# Side-chain choices in a minibinder against a sugar fermentation stimulation protein

The target was a sugar fermentation stimulation protein C-terminal domain-containing protein from Bacillota.

Target sequence: MLNIMNFKLNKAVFVSEGKSRFICNILYEEEIFECYVPITCKLSSLLSLEGKEILIRETTKAAKRTKFTLFAVQNKNDYLIVDTGFANRIVNAILAKTKNNNLFYPEQIVENYKCDFYSATSKTLVEVKSVITTEQEVLLPNMKTQRAIIQLHNICSLLSKGYRAEYFIVAFAPQLEKVKVASKEKMGFLLKEFLNLGGKISCIRITLDESYNINCDKLDYIFV

Starting binder sequence: KYLFLIEIDVNPEDNVIELILEVVEEEDVNDGGRYIAHAIIEIDDDGNVTTTVFLEELEEIDL

The two are predicted to dock like this:
């Protein structure tokens, strides 16, 4: 159980999608507000939205149009987190639980490569990718992968030089039971090379419970 | 800074254009993008154009 939210969540009700996938209309304290939707896919492709309870947070000062950002949507007995950028916060909290002064620092440059986290003590790079789905299985890659391919090439080069690396797949996917990686795709080939060079892949499933606690569960992955 | 277009979605019925952009600092071109921008371009009945941009602080588009 991770308690890493440094912002306040408020309950509201989903009213309608806006004209853009990045805006929805919400009912909060008896008023209608526009609310930023921070995902790249259409929210309605993930679940039915009409009348759903949602969790909102205050939007950062950089976005003047919307006072609120959608954080999570009611999903059966829990919440589906839709603010997938939260993945780095989750991994940072996991990394901080090390007991041997193996400190990880964000956005470190290692031999002209900027990684999500780095520990100089262990020479370990960490990269974070998130996935959002309501399905029980996911096949990766599920979106465009050009950036991930470039990153994996760089990480594999660093692994060959004696660095260590861990690749986190953070799944905002409360029903997810199986992660599949497509071996015939370029990303799948590179992940196999990453493993052969000593890299580690960690898949975790993120759930948000009724008390707003974030729970992480380890998932297995397979190449197909 | 460089901007790479990842996706454009045009909705002529509502006069809305959506953009998903990768924002790359000059020193980071070989590492791929660091930020994602979600942009909305709207045209009202008078022809006025408004642009709304959300910049994601997290650096990666997820798989």
């Amino acid at each position: 159980m991770l308690n890493i939210m440094n912002f306040k969540l408020n309950k509201a009700v989903f009213v309608s999608e806006g004209k853009s996938r990045f805006i929805c209309n919400i009912l909060y304290e008896e008023e209608i507000f526009e609310c930023y939707v921070p995902i790249t896919c259409k929210l309605s492709s993930l679940l039915s939205l009409e009348g759903k309870e949602i969790l909102i947070r205050e939007t950062t000062k950089a976005a003047k149009r919307t006072k609120f950002t959608l954080f999570a949507v009611q999903n059966k007995n829990d919440y589906l987190i839709v603010d997938t950028g939260f993945a780095n916060r989750i991994v940072n909290a996991i990394l901080a639980k090390t007991k041997n002064n193996n400190l990880f620092y964000p956005e470190q440059i290692v031999e002209n490569y900027k990684c999500d986290f780095y520990s100089a003590t262990s020479k370990t790079l960490v990269e974070v990718k998130s996935v959002i789905t309501t399905e029980q299985e996911v096949l990766l890659p599920n979106m465009k992968t050009q950036r991930a391919i470039i990153q994996l090439h760089n990480i594999c080069s660093l692994l060959s030089k004696g660095y260590r690396a861990e690749y986190f797949i953070v799944a905002f996917a409360p029903q997810l039971e199986k992660v599949k990686v497509a071996s015939k795709e370029k990303m799948g080939f590179l992940l196999k090379e990453f493993l052969n060079l000593g890299g580690k892949i960690s898949c975790i499933r993120i759930t948000l419970d009724e008390s707003y606690n974030i729970n992480c569960d380890k998932l297995d992955y397979i190449f197909v | 800074k460089y901007l790479f277009l990842i996706e454009i979605d045009v909705n002529p019925e509502d006069n809305v254009i959506e953009l998903i952009l990768e924002v790359v600092e000059e020193e980071d071109v070989n590492d791929g993008g660091r930020y994602i921008a979600h942009a909305i371009i709207e045209i009202d009945d008078d022809g006025n154009v408004t642009t709304t941009v959300f910049l994601e602080e997290l650096e990666e588009i997820d798989l």

Every structure and outcome here reflects how a prediction model saw the interface, and none was measured in a laboratory.

## The binder's C-terminal loop and central strands

Trial 1, Glu59Arg in the binder's C-terminal loop, was level with the starting design by the score. The glutamate had no stable partner, whereas the arginine hydrogen-bonded to the backbone of target Pro38. Elsewhere, binder Arg34 lost its closeness to the like-charged target Lys114. These plausible gains brought no net benefit, and the starting sequence remained the working design.

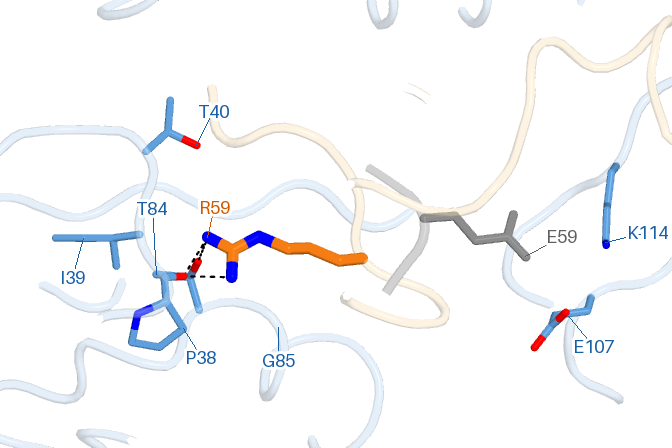
Glu59Arg, with the old side chain in gray, the new one in orange and target residues, including Pro38, Ile39 and Thr40, in blue. These views use one predicted model apiece and draw its polar contacts as dashes; the text counts only contacts that most of the models share.

Trial 2 made the edit Glu18Asp in the second strand and outperformed the working design in silico. Like the glutamate, the aspartate lay against target Ser20, Arg21 and Phe22 and hydrogen-bonded to Ser20 and the backbone of Arg21. It gave up the salt bridge to Arg21, but binder Asp9 gained one with target Lys42, and binder Val16 met target Ser20. An acid shorter by one methylene may have let the sheet settle better against this target loop. Asp18 was carried forward.

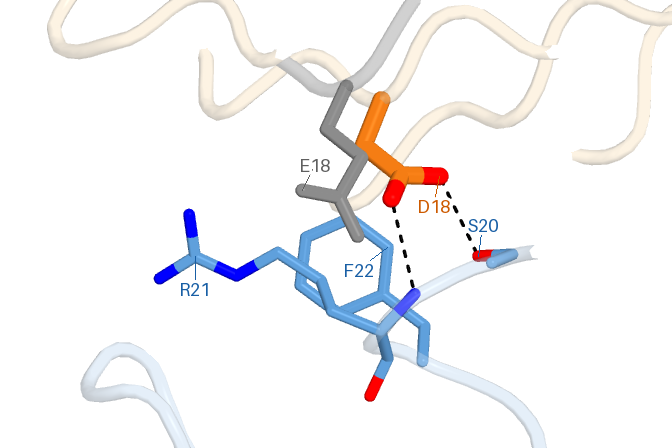
Glu18Asp beside target Ser20, Arg21 and Phe22.

In trial 3, Ile61Glu in the C-terminal loop was inferior by the score. The isoleucine had only grazed target Thr40 and Ser130, while the glutamate rested on target Asn88 in a shifted pose. Salt bridges from binder Glu7 to target Arg21 and from binder Asp9 to target Lys42 disappeared. The cost may therefore have arisen far from the edit, and Ile61 stayed.

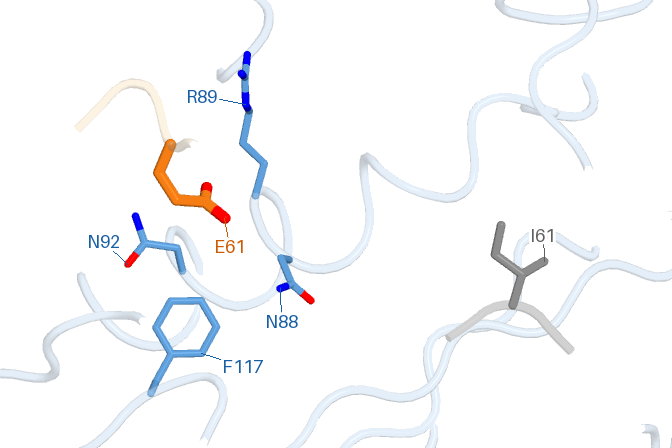
Ile61Glu near target Asn88, Arg89, Asn92 and Phe117, with the old binder laid onto the new pose.

Trial 4, Ile36Gln in the third strand, left the score about where it was. The isoleucine had no consistent contact at this stage, and the glutamine merely brushed target Thr40. As the pose moved, the backbone of binder Gly33 gained a hydrogen bond to target Arg147, while binder Glu60 lost a salt bridge to target Lys129. These changes may have offset each other, and the edit was not kept.

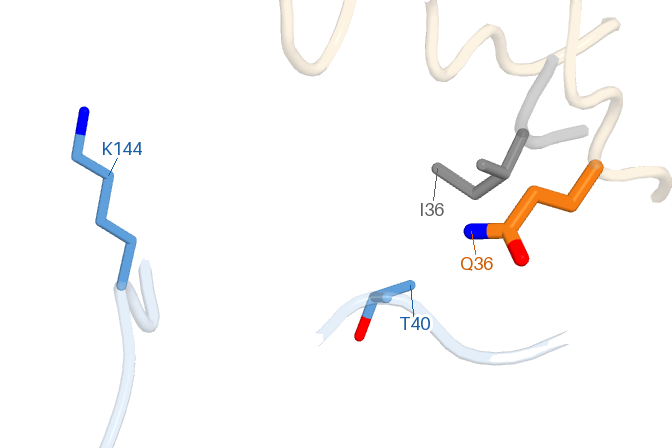
Ile36Gln with target Thr40 and Lys144.

## The helix and the loop after the fourth strand

Trial 5 placed Asp31Thr in the binder's helix and proved superior by the score. The aspartate had made only glancing contact with target Tyr113. In a shifted pose, the threonine nestled against target Ile109, Asn112 and Lys114, and its backbone hydrogen-bonded to that of Lys114. Binder Asp28 and Asn30 also engaged this patch, although binder Glu60 lost its salt bridge to target Lys129. A small neutral side chain is easier to bury than a carboxylate, which may have allowed the helix to approach. Thr31 joined the working design.

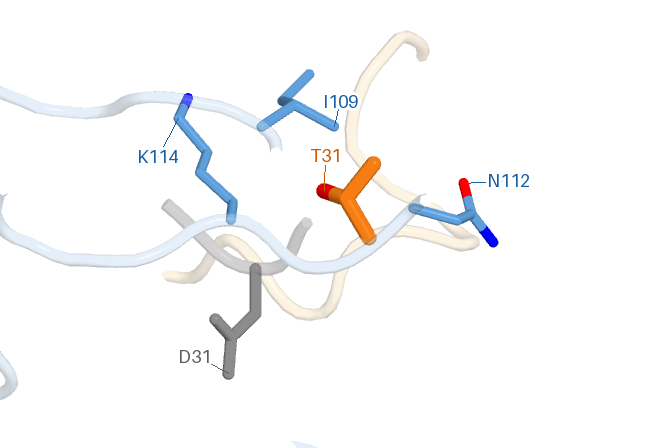
Asp31Thr with target Ile109, Asn112 and Lys114, the old binder superposed on the new pose.

Trial 6, Glu57Leu in the loop after the fourth strand, underperformed by a wide margin in silico. The glutamate had lain against target Tyr36 and Thr59, formed a salt bridge with Arg57, and hydrogen-bonded to both the side chain and backbone of Thr60. Leucine held no lasting contact, and binder Asp28 also lost its salt bridge to target Lys114. A hydrocarbon side chain offers neither charge nor hydrogen-bond acceptors, which probably made it a poor match for this polar patch. Glu57 was retained.

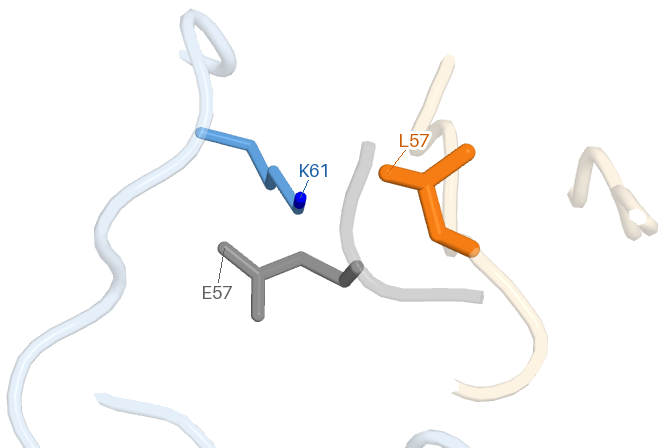
Glu57Leu near target Lys61, with the old binder laid onto the new pose.

Trial 7 combined edits in the first strand and the C-terminal loop, Asn11Ile/Glu57Trp, and was far inferior by the score. Binder Asn11 had hydrogen-bonded to the backbone of target Lys19, and Glu57 had held the polar network around target Arg57 and Thr60. The variant could not be placed reliably, so its contacts were unknown. Losing the acid at position 57 was a plausible cause, given the previous trial, but the effects of the two edits could not be separated. Neither was kept.

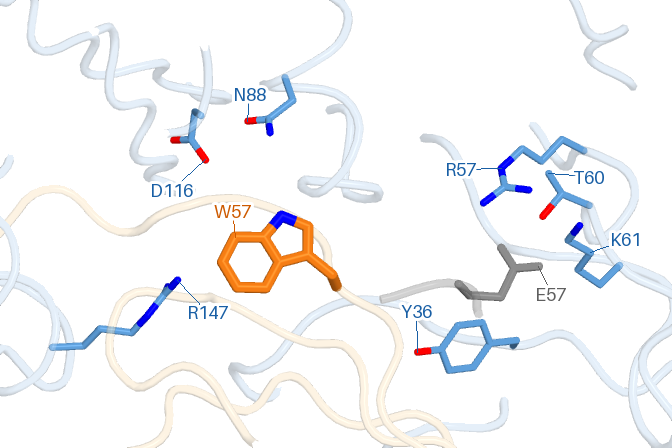
Glu57Trp laid onto the earlier pose, with target residues including Tyr36, Arg57 and Thr60.

With Leu58Tyr, one step further along the loop, trial 8 roughly matched the working design in silico. The leucine had leaned on target Pro38, whereas the tyrosine found no regular partner. The pose shifted, bringing binder Glu56 near the like-charged target Asp83 and taking binder Phe54 off target Thr66. The unchanged outcome suggested that the leucine's packing was dispensable. Tyrosine was not adopted.

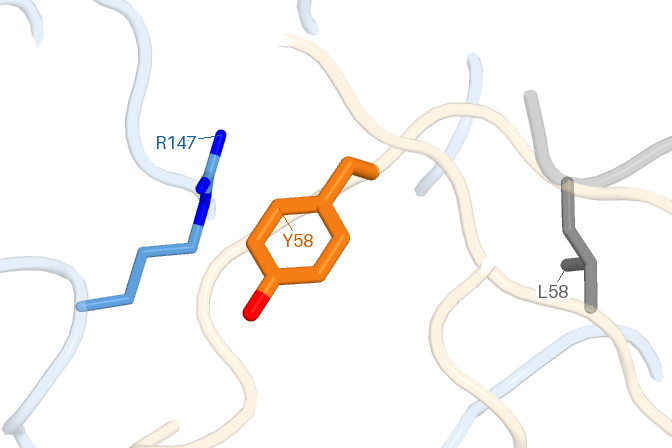
Leu58Tyr and target Arg147, with the old binder superposed on the new pose.

Trial 9, Leu58Gly at the same position, outperformed the working design in silico. The contact with target Pro38 gave way to faint ones with Tyr36, Arg57, Thr59, Thr60 and Thr69. Nearby, binder Glu60 came to lie against target Lys64 and hydrogen-bonded to the backbones of Lys64 and Arg65. Since leucine and tyrosine had fared alike, glycine's lack of bulk or its backbone freedom may have let the loop take a more suitable path. Gly58 was carried forward.

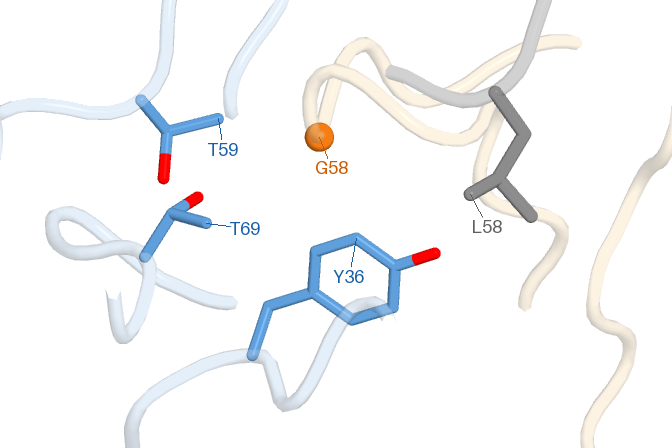
Leu58Gly with target Tyr36, Thr59 and Thr69, the old binder laid onto the new pose.

## Facing the target's arginines and lysines

Trial 10, Arg34Ser/Leu55Gly, changed the loop after the helix and the fourth strand, and was superior by the score. Binder Arg34 had pressed against target Arg147, putting like charges together, while the serine only skimmed it. The backbone of binder Leu55 had hydrogen-bonded to target Tyr36, which the glycine scarcely reached. Binder Asp9 also gained packing against target Arg21. Relief of charge repulsion was a reasonable explanation, but neither edit was tested alone. Both entered the working design.

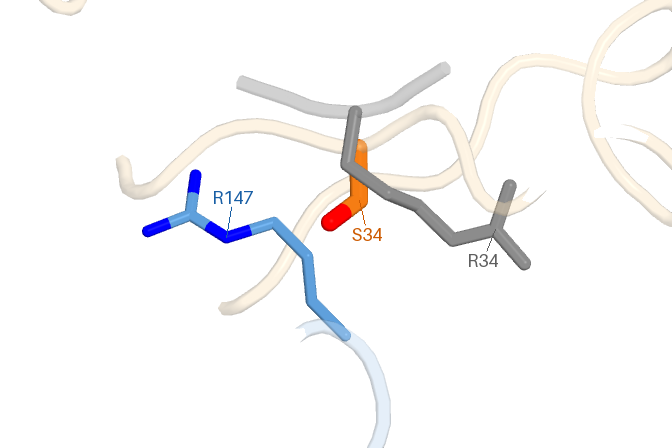
Arg34Ser beside target Arg147.

In trial 11, the loop edit Glu57Asp made no appreciable difference to the score. By now the glutamate's contacts had narrowed to a hydrogen bond from its backbone to target Arg57, and aspartate preserved this. A backbone contact need not depend on side-chain length, which could explain the tolerance. Because the charge was conserved, the trial did not show whether an acid was still needed. Glu57 stayed.

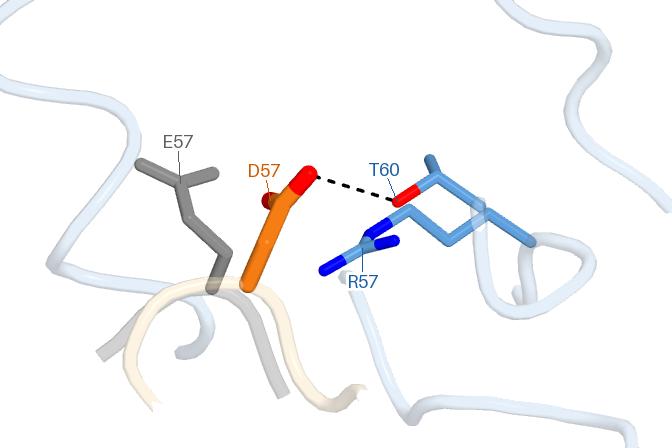
Glu57Asp with target Arg57 and Thr60.

Trial 12, Asp9Glu in the first strand, performed on a par with the working design in silico. Both acids formed salt bridges with target Arg21 and Lys42. The glutamate lost the packing against Arg21, and binder Asn11 lost its hydrogen bond to the backbone of target Lys19. Charge seemed to matter more than reach between these long, flexible partners. The working design kept Asp9.

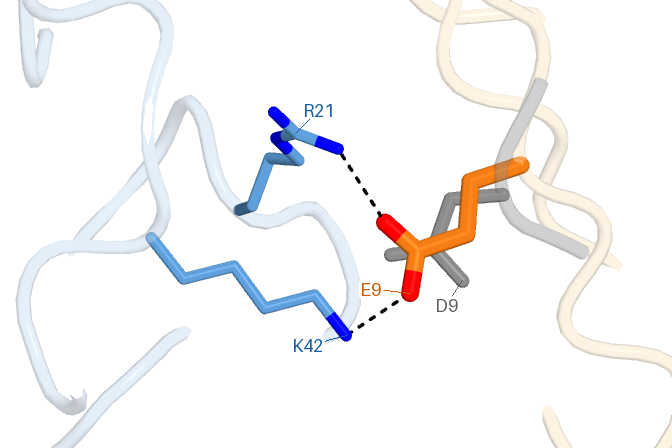
Asp9Glu with target Arg21 and Lys42.

Glu60Met, in the C-terminal loop, left trial 13 neither superior nor inferior by the score. The glutamate had hydrogen-bonded to the backbones of target Lys64, Arg65 and Thr66. Methionine lost those bonds, but kept the packing against Lys64 and Arg65 and extended it to target Ala63. Added nonpolar contact may have compensated for the polar loss. The edit was set aside.

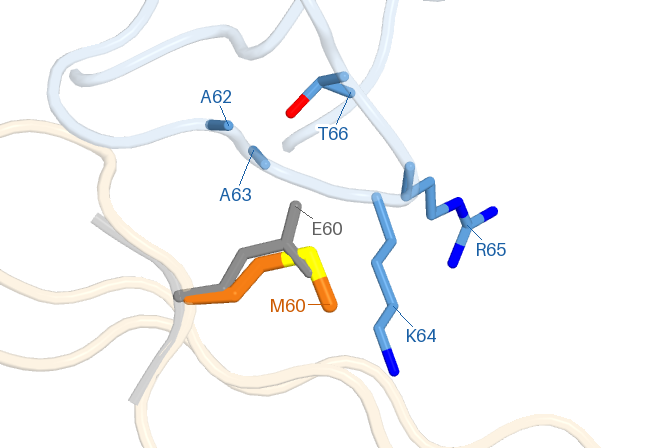
Glu60Met along the target stretch from Ala62 to Thr66.

## The helix and the face of the sheet

Trial 14 made the helix edit Thr31Ser and came out about even in silico. Serine kept the backbone-to-backbone hydrogen bond with target Lys114, while the packing moved from target Asn112 and Tyr113 to Tyr113 and Lys114. Threonine's methyl group thus appeared unnecessary, consistent with a preference for a small, neutral polar residue here. Thr31 remained.

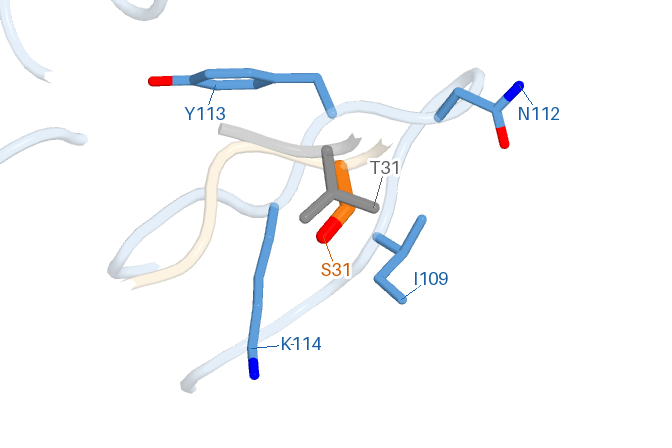
Thr31Ser among target Ile109, Asn112, Tyr113 and Lys114.

Trial 15 paired a loop edit with one in the third strand, Glu25Asp/Ala39Val, and the score was essentially unchanged. Neither acid at binder position 25 engaged the target steadily, and both alanine and valine at position 39 were only marginally in touch with target Phe22. Such modest changes at peripheral positions probably had little to act on. Neither was carried forward.

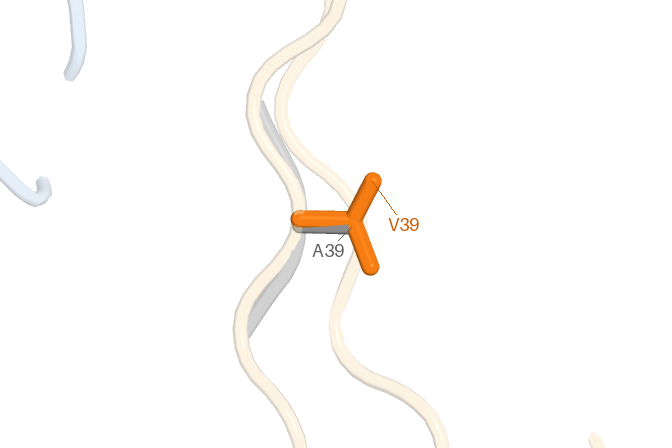
Ala39Val, with no target residue close enough to be drawn.

In trial 16, Ile6Asp in the first strand was comparable to the working design by the score. The isoleucine had rested on target Met143, whereas the aspartate just grazed target Lys144. Replacing a hydrophobic residue with a charge is usually costly at a buried site, so this contact was probably not central to the predicted interface. Ile6 was retained.

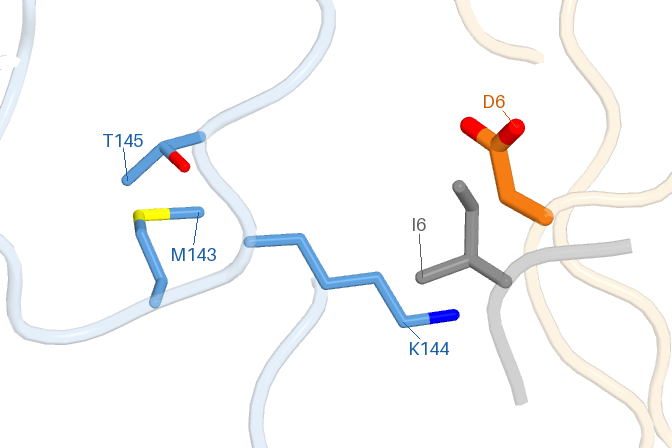
Ile6Asp near target Met143, Lys144 and Thr145.

Trial 17, Val16Trp/Glu22His in the second strand, underperformed severely in silico. Binder Val16 had sat against target Lys19 and Ser20, and binder Glu22 against target Arg147. No trustworthy arrangement of the complex emerged for the variant. Tryptophan may have been too large for the valine's site, or histidine may have removed a useful negative charge beside the arginine, but the paired edits left the cause unresolved. Both were dropped.

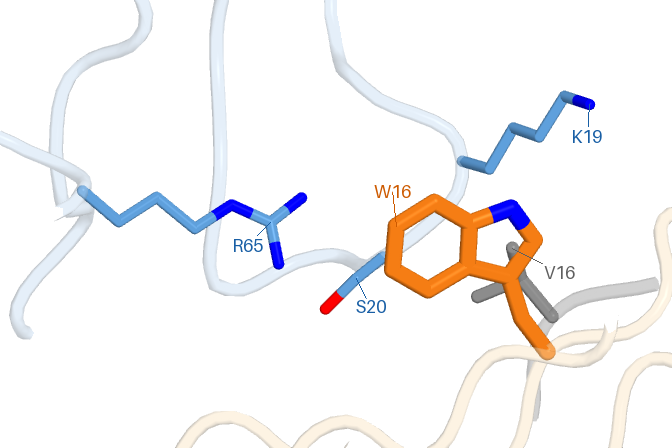
Val16Trp with target Lys19, Ser20 and Arg65.

## The interface as a whole

The best design overall was the working design from trial 10, carrying Glu18Asp/Asp31Thr/Arg34Ser/Leu55Gly/Leu58Gly. It was far superior to the start by the score, and its interface was predicted with confidence.

Final binder sequence: KYLFLIEIDVNPEDNVIDLILEVVEEEDVNTGGSYIAHAIIEIDDDGNVTTTVFGEEGEEIDL

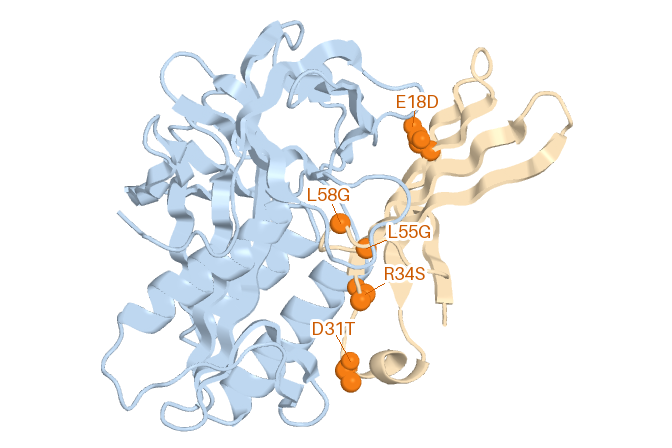
The final complex, with the target in pale blue, the binder in pale orange and the side chains that differ from the start as orange spheres.

The predictions favored a binder whose sheet covered target Phe22, Ile23 and Tyr36 with nonpolar and aromatic side chains. Binder Ile20, His38, Ile40 and Phe54 filled that role, with His38 also hydrogen-bonding to target Tyr36 and Thr40. These positions were never edited, so their importance was inferred from contacts alone.

Around that core, the favored designs met the target's basic residues with acids: binder Glu7 and Asp9 at target Arg21, Asp9 also at Lys42, Asp28 at Lys114, and Glu42 at Arg65. Either acid served at binder positions 9 and 57, while position 18 did better with the shorter aspartate. The predictions also preferred threonine or serine at position 31, where the helix met the target's backbone, and glycine at position 58. Ser34 and Gly55 were favored as a pair, which among other things removed a positive charge from beside target Arg147. Binder positions 6, 25, 36, 39, 59 and 60 tolerated the replacements tried.

The predictions argued against a hydrophobic residue at binder position 57, glutamate at position 61, and the combination of tryptophan at 16 with histidine at 22. They did not reward every added contact, and the favored edits came with improved contacts elsewhere in the binder, so each side chain was best judged together with the whole modelled interface.